A binder for this site had to reconcile two kinds of chemistry. The target, an ABC transporter protein from Alphaproteobacteria, presented small hydrophobic patches among acidic and basic side chains, so covering nonpolar surface also meant approaching charges of both signs.

The target sequence was: MRARLIAAAFATLALSACFGGGAPEALLTLTPSETRPVAQPRSAAPGEAVTVVVPTVPQALRTTRVPVYVSETRVQYLKDAVWVENPGPLFGRLLGETISARTGRVVLDPSQYSHDPGTRITGQLQRFGLDPNAMEVVVVYDAAMQRAAGGVTTNRFEARVAVAADTPAAVAPALNQAANQVADQVAAWIGG

The starting design, an 82-residue minibinder, was: SKNYYEPQPLDPEEEAKQLLRRKGASDEIISYVLDAFDDYGLDYSDIAYGLYFLEDQGYEISDLESEEEVKEFVEEYAESIQ

Every structure and binding outcome described here was predicted by computation, and none was measured.

In the starting model, the binder's N-terminal loop lay along a target strand, its first helix reached target Leu27, Thr63 and Arg65, and its third helix covered target Val54 and Pro89. Each mutant was made from the best design so far, called the template, and compared with it.

The edit p.Glu55Asp was expected to leave binding about as it was. Binder Glu55, on the third helix, formed a salt bridge with target Arg93 but also lay near the like charge of target Glu85. The shorter aspartate kept the bridge and drew clear of Glu85, without evident benefit, and the template was unchanged.

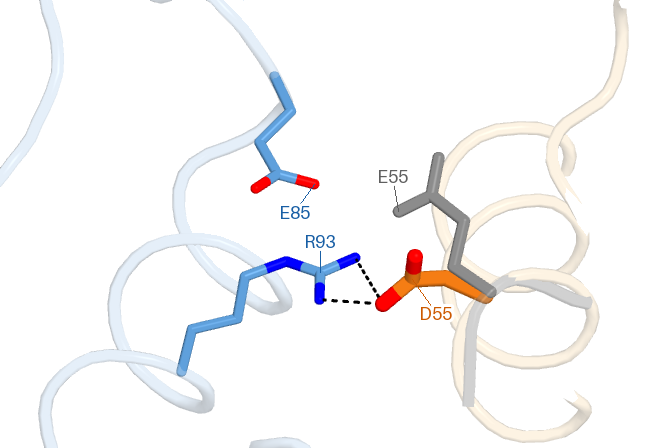
The p.Glu55Asp site, with the old side chain in gray, the new one in orange, and target Glu85 and Arg93 in blue. Dashes in these pictures mark polar contacts in a single prediction; the description keeps to bonds found in a majority of the models.

Judged against the template, p.Tyr52Leu conferred diminished predicted binding. Binder Tyr52, also on the third helix, rested against target Val54, Pro89 and Arg93. With leucine there, the binder could not be placed reliably, perhaps because a smaller, branched side chain could not span that surface as a flat ring did.

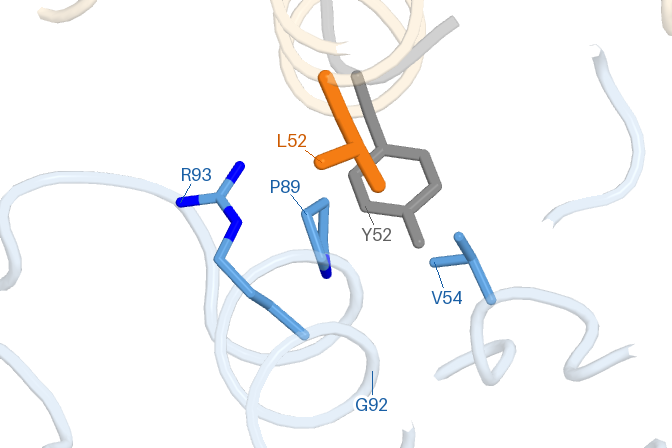
The p.Tyr52Leu edit beside target Val54, Pro89, Gly92 and Arg93.

The p.Tyr52Phe mutant was modelled as a worse binder than the template. Phenylalanine preserved the ring and removed only the hydroxyl, yet the binding mode again became uncertain. Aromatic character alone was apparently insufficient, although the tyrosine's contacts included no hydrogen bond to explain the difference. Tyr52 stayed.

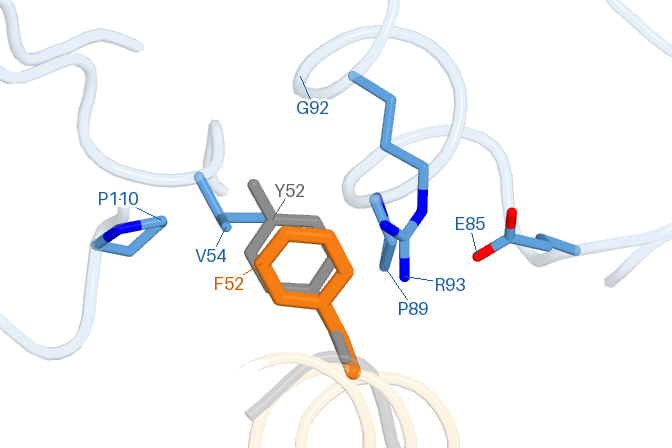
The p.Tyr52Phe edit among target Val54, Glu85, Pro89, Arg93 and Pro110.

The edit p.Tyr4Asn was expected to improve binding. In the binder's N-terminal loop, Tyr4 had occupied a largely nonpolar patch formed by target Val68, Val70, Gln76, Leu78, Leu130 and Pro132, while hydrogen bonding to target Asp166. Asparagine, a compact donor and acceptor, bonded to both the side chain and backbone of Asp166 and paired its own backbone with target Lys79.

The pose shifted as well. Binder Asn3 gave up its backbone pairing with Lys79 and its bond to Asp166, while binder Tyr5 left its pairing with target Tyr77 and moved onto Val68, Val70 and Gln76. The loop seemed to have slipped by one residue, keeping a tyrosine on the patch with a polar anchor beside it. This mutant became the template.

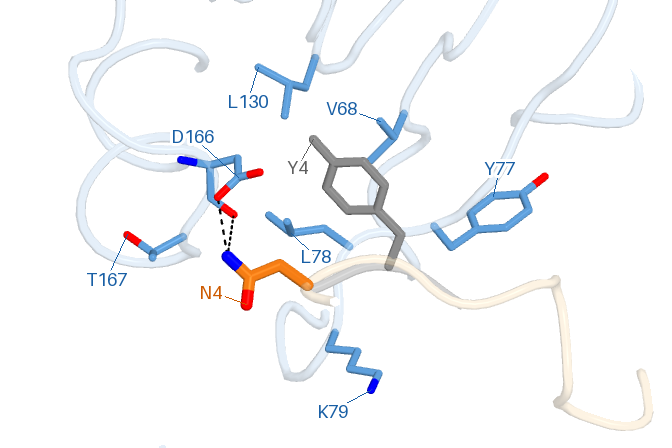
The p.Tyr4Asn edit with target Val68, Tyr77, Leu78, Lys79, Leu130 and Asp166.

Against this template, p.Glu55Asp conferred no real change in predicted binding. Aspartate avoided target Glu85 and gained a salt bridge with target Arg93, but binder Lys23 lost its own bridge to Glu85. Gain and loss may have cancelled, and the edit was not kept.

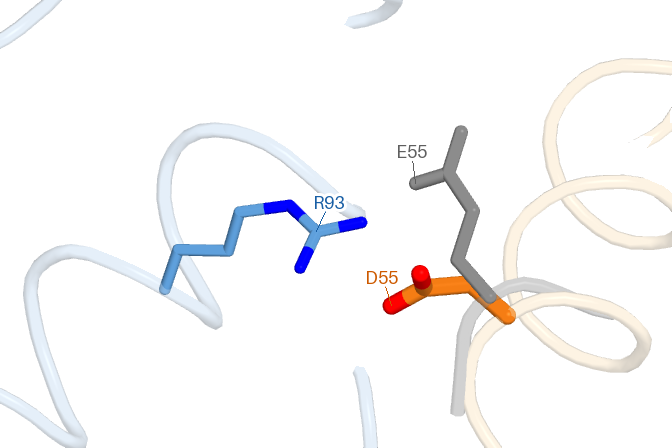
The p.Glu55Asp edit next to target Arg93.

The p.Tyr49Thr mutant was a worse predicted binder than the template. From the third helix, binder Tyr49 had laid its ring on target Val54 and Pro89 and hydrogen bonded to the backbone of target Pro55. Threonine was probably too short for either job, and no well-defined complex emerged.

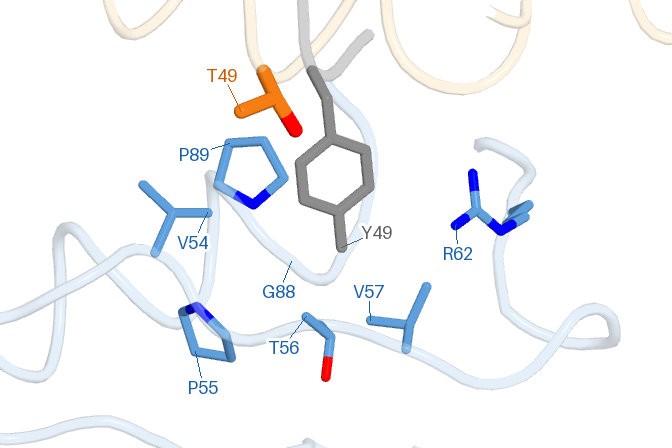
The p.Tyr49Thr edit near target Val54, Pro55, Val57 and Pro89.

The edit p.Tyr5Met was expected to weaken binding. Binder Tyr5 by now covered target Val68, Val70, Gln76, Leu78 and Pro132 and hydrogen bonded to target Asp166. Methionine, though hydrophobic, offered neither a rigid ring nor a hydroxyl, which may explain why the binder's placement became unreliable. The tyrosine was retained.

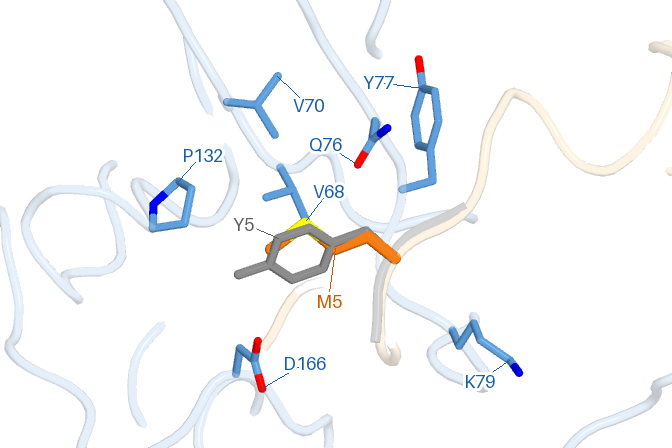
The p.Tyr5Met edit with target Val68, Val70, Gln76, Pro132 and Asp166.

Relative to the template, p.Asp56Arg conferred greatly improved predicted binding. Binder Asp56, on the third helix, had hydrogen bonded to target Ser111, but at the price of pressing against another acid, target Asp109. Arginine lay against Asp109 with the opposite charge and made a backbone hydrogen bond to target Gln112. Relief of the repulsion between acids was the likeliest reason, apparently outweighing the lost Ser111 bonds and the approach of binder Arg56 and Lys23 to positively charged target Arg93. The edit was carried forward.

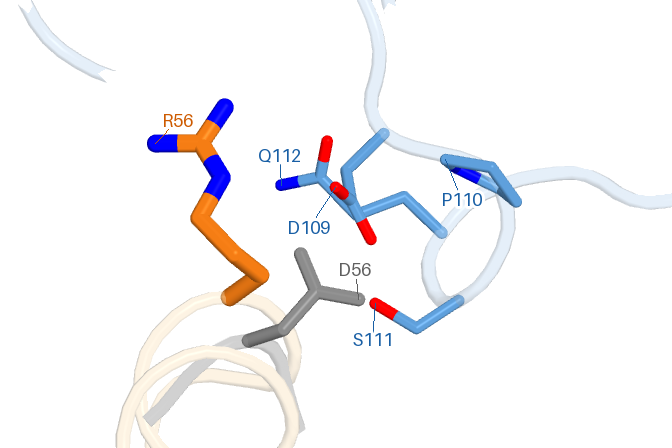
The p.Asp56Arg edit beside target Asp109, Pro110, Ser111 and Gln112.

The mutant combining p.Leu10Ala and p.Glu55Asp was computed to be a better binder than the template. Binder position 10, in the N-terminal loop, only grazed target Arg65 with either side chain. Binder Asp55 kept the salt bridge to target Arg93 and no longer lay near target Glu85. Since p.Glu55Asp alone had been neutral on earlier templates and p.Leu10Ala had not been tried separately, neither could be given the credit. Both entered the template.

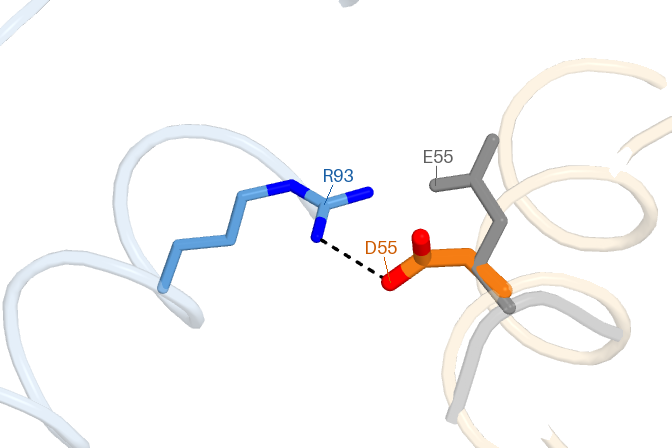
The p.Glu55Asp edit of the double mutant, with target Arg93.

The edit p.Ala48Leu was expected to weaken binding severely. Binder Ala48 had set its methyl group against target Asn86, and the leucine mutant had no dependable binding mode. The third helix probably passed too close to the target here to admit a larger side chain, and alanine stayed.

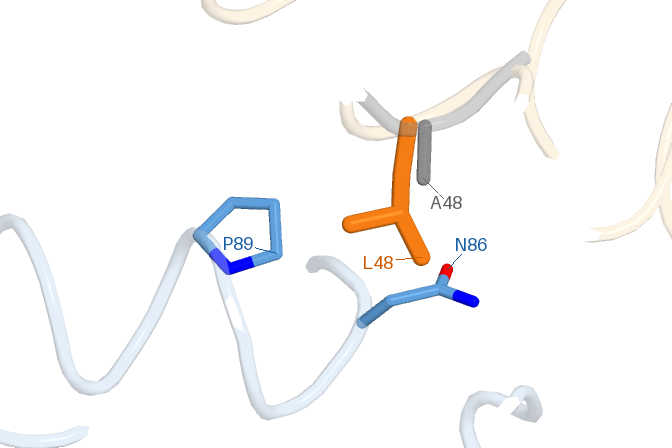
The p.Ala48Leu mutant laid onto the template's pose, with target Asn86 and Pro89.

Compared with the template, p.Asp46Glu conferred diminished predicted binding. At this position on the binder's third helix, both acids formed a salt bridge with target Arg62, so the contacts did not explain the loss. The extra methylene may have made the bridge costlier to hold in place.

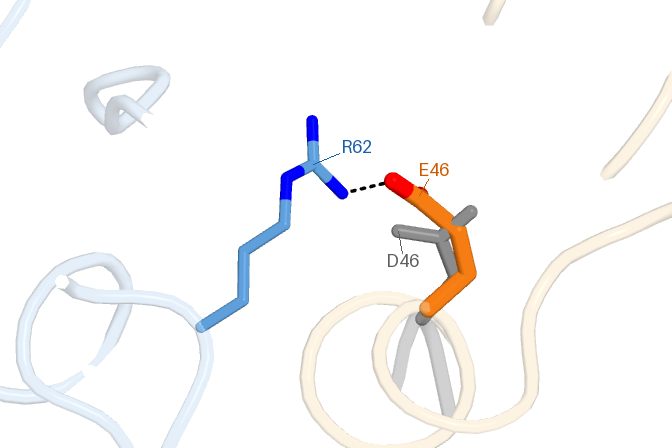
The p.Asp46Glu edit facing target Arg62.

The mutant carrying p.Pro7Val and p.Tyr49Phe was modelled as a far worse binder than the template. In the binder's loop, proline and valine alike only brushed target Val75, Gln76 and Tyr77. Binder Phe49 still covered target Val54 and Pro89 and added Val57 and Gly88, but it lacked the hydroxyl that had bonded to the target's Pro55 backbone. Further along the helix, binder Phe53 lost contact with target Ser111, and binder Arg56 lost its bond to target Gln112. The missing hydroxyl was a plausible cause, though a loop loosened by the removal of proline could also have contributed.

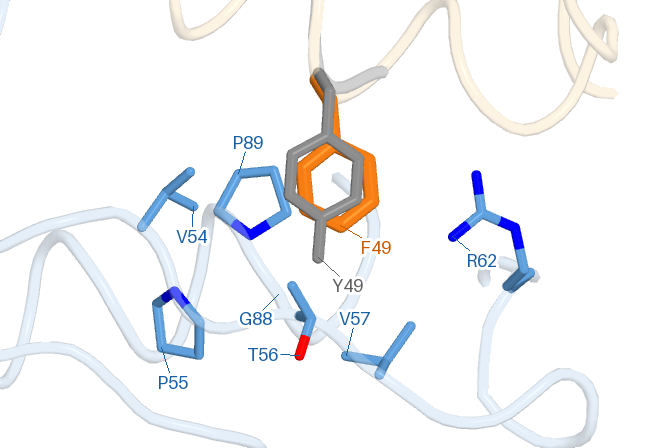
The p.Tyr49Phe edit among target Val54, Pro55, Val57, Gly88 and Pro89.

Together, p.Glu15Asp and p.Arg56Asp were expected to weaken binding greatly. Binder Glu15, on the first helix, had hydrogen bonded to target Thr63 and Thr64, while binder Arg56 had lain against target Asp109. The mutant gave no trustworthy complex to inspect. Restoring an acid at position 56 presumably revived the earlier repulsion, and a shorter acid at position 15 might have fallen short of the threonines, but the two effects could not be separated.

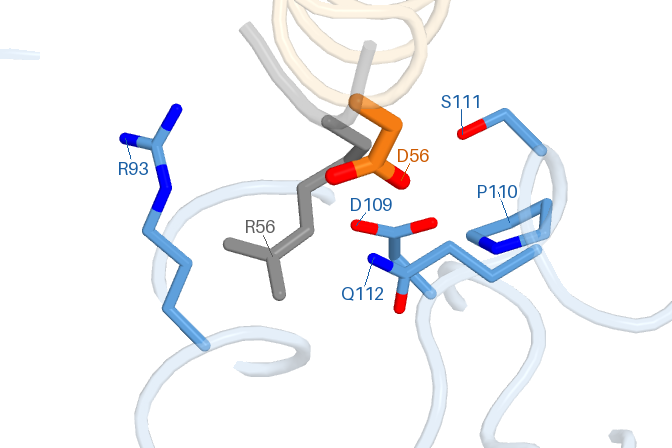
The p.Arg56Asp edit with target Arg93, Asp109, Ser111 and Gln112.

Judged against the template, p.Asp46Pro conferred sharply diminished predicted binding. Proline removed the charge that had paired with target Arg62 and placed a residue with no backbone amide hydrogen in the binder's third helix. Either change could have left the binder without a clear position on the target.

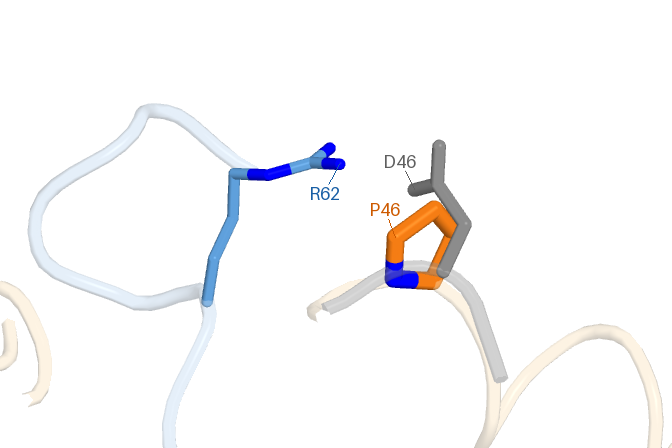
The p.Asp46Pro mutant laid onto the template's pose, with target Arg62.

The mutant with p.Pro9Leu and p.Asp46Leu was a far worse predicted binder than the template. Pro9, in the binder's loop, had sat against target Thr63 and Tyr77, and binder Asp46 had paired with target Arg62. Neither leucine made a consistent contact, and binder Glu15 lost its bond to the backbone of target Thr64. New contacts from binder Tyr5, Glu6 and Gln8, to target Leu130, Arg65 and Thr63 respectively, did not compensate. The result agreed with the other edits at position 46, although the share due to position 9 remained unknown.

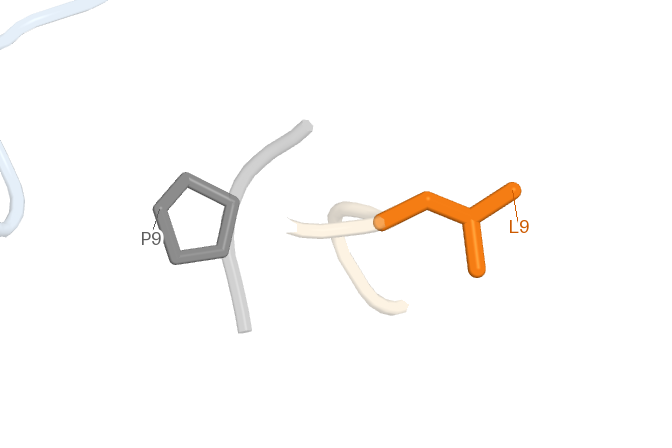
The p.Pro9Leu edit, with the old binder laid onto the new pose and no target residue near enough to be drawn.

The edit p.Tyr52Trp was expected to weaken binding substantially. Tryptophan kept target Val54 and Pro89 but touched target Asp109 in place of Arg93. Binder Arg56 gained a salt bridge with Asp109 yet lost its bond to target Gln112, and binder Phe53 came away from target Ser111. The larger ring seemed to have disturbed the seating of this part of the helix, and the template was kept.

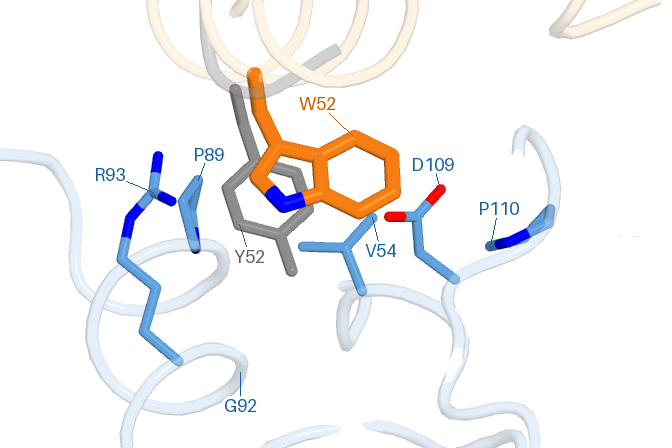
The p.Tyr52Trp edit beside target Val54, Pro89, Arg93 and Asp109.

Relative to the template, p.Arg22Tyr with p.Tyr49Ile conferred much weaker predicted binding. Binder Arg22, on the first helix, had leaned on target Leu27, while binder Tyr49 had supplied both packing and the bond to target Pro55. No convincing arrangement was found for the mutant. Isoleucine's lack of a ring and hydroxyl fitted the other losses at position 49, but the edit at position 22 could not be excluded as a cause.

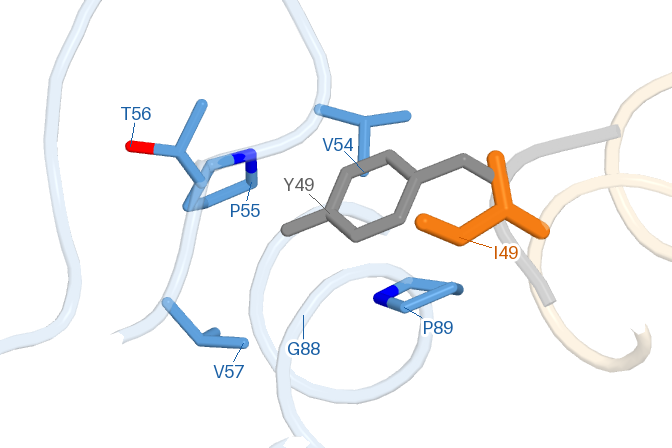
The p.Tyr49Ile edit near target Val54, Pro55, Val57 and Pro89.

The best design of the series therefore carried p.Tyr4Asn, p.Leu10Ala, p.Glu55Asp and p.Asp56Arg. It was predicted to bind far better than the start, with a confidently modelled interface.

Its sequence was: SKNNYEPQPADPEEEAKQLLRRKGASDEIISYVLDAFDDYGLDYSDIAYGLYFLDRQGYEISDLESEEEVKEFVEEYAESIQ

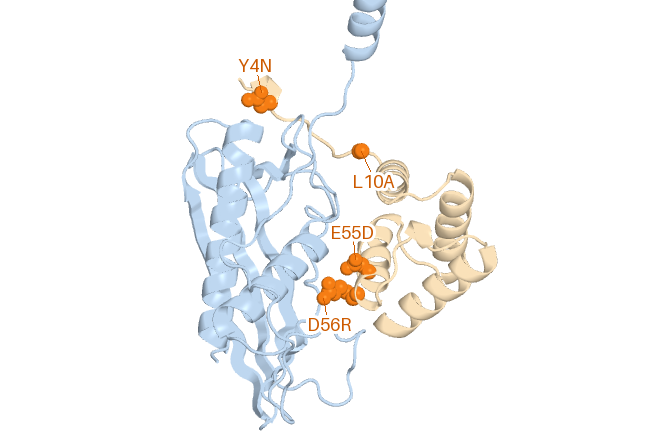
The whole final complex, with the target in pale blue, the binder in pale orange, and the side chains that differ from the start as orange spheres.

Overall, the predictions favored a binder held by its N-terminal loop and third helix. In the loop, they preferred a small polar Asn4 at target Lys79 and Asp166, followed by Tyr5 on the patch around target Val68 and Val70. On the helix, they favored the short acid Asp46 opposite target Arg62, a small Ala48 against target Asn86, and tyrosines at 49 and 52 over target Val54 and Pro89, the former also bonding to the target backbone. Either acid served at binder position 55 near target Arg93, whereas arginine at 56, beside target Asp109, gave the largest predicted gain. The changes to avoid were an acid facing Asp109, added bulk at binder position 48, a longer or uncharged residue at 46, and replacement of the three interface tyrosines, even by another aromatic residue in the case of Tyr52.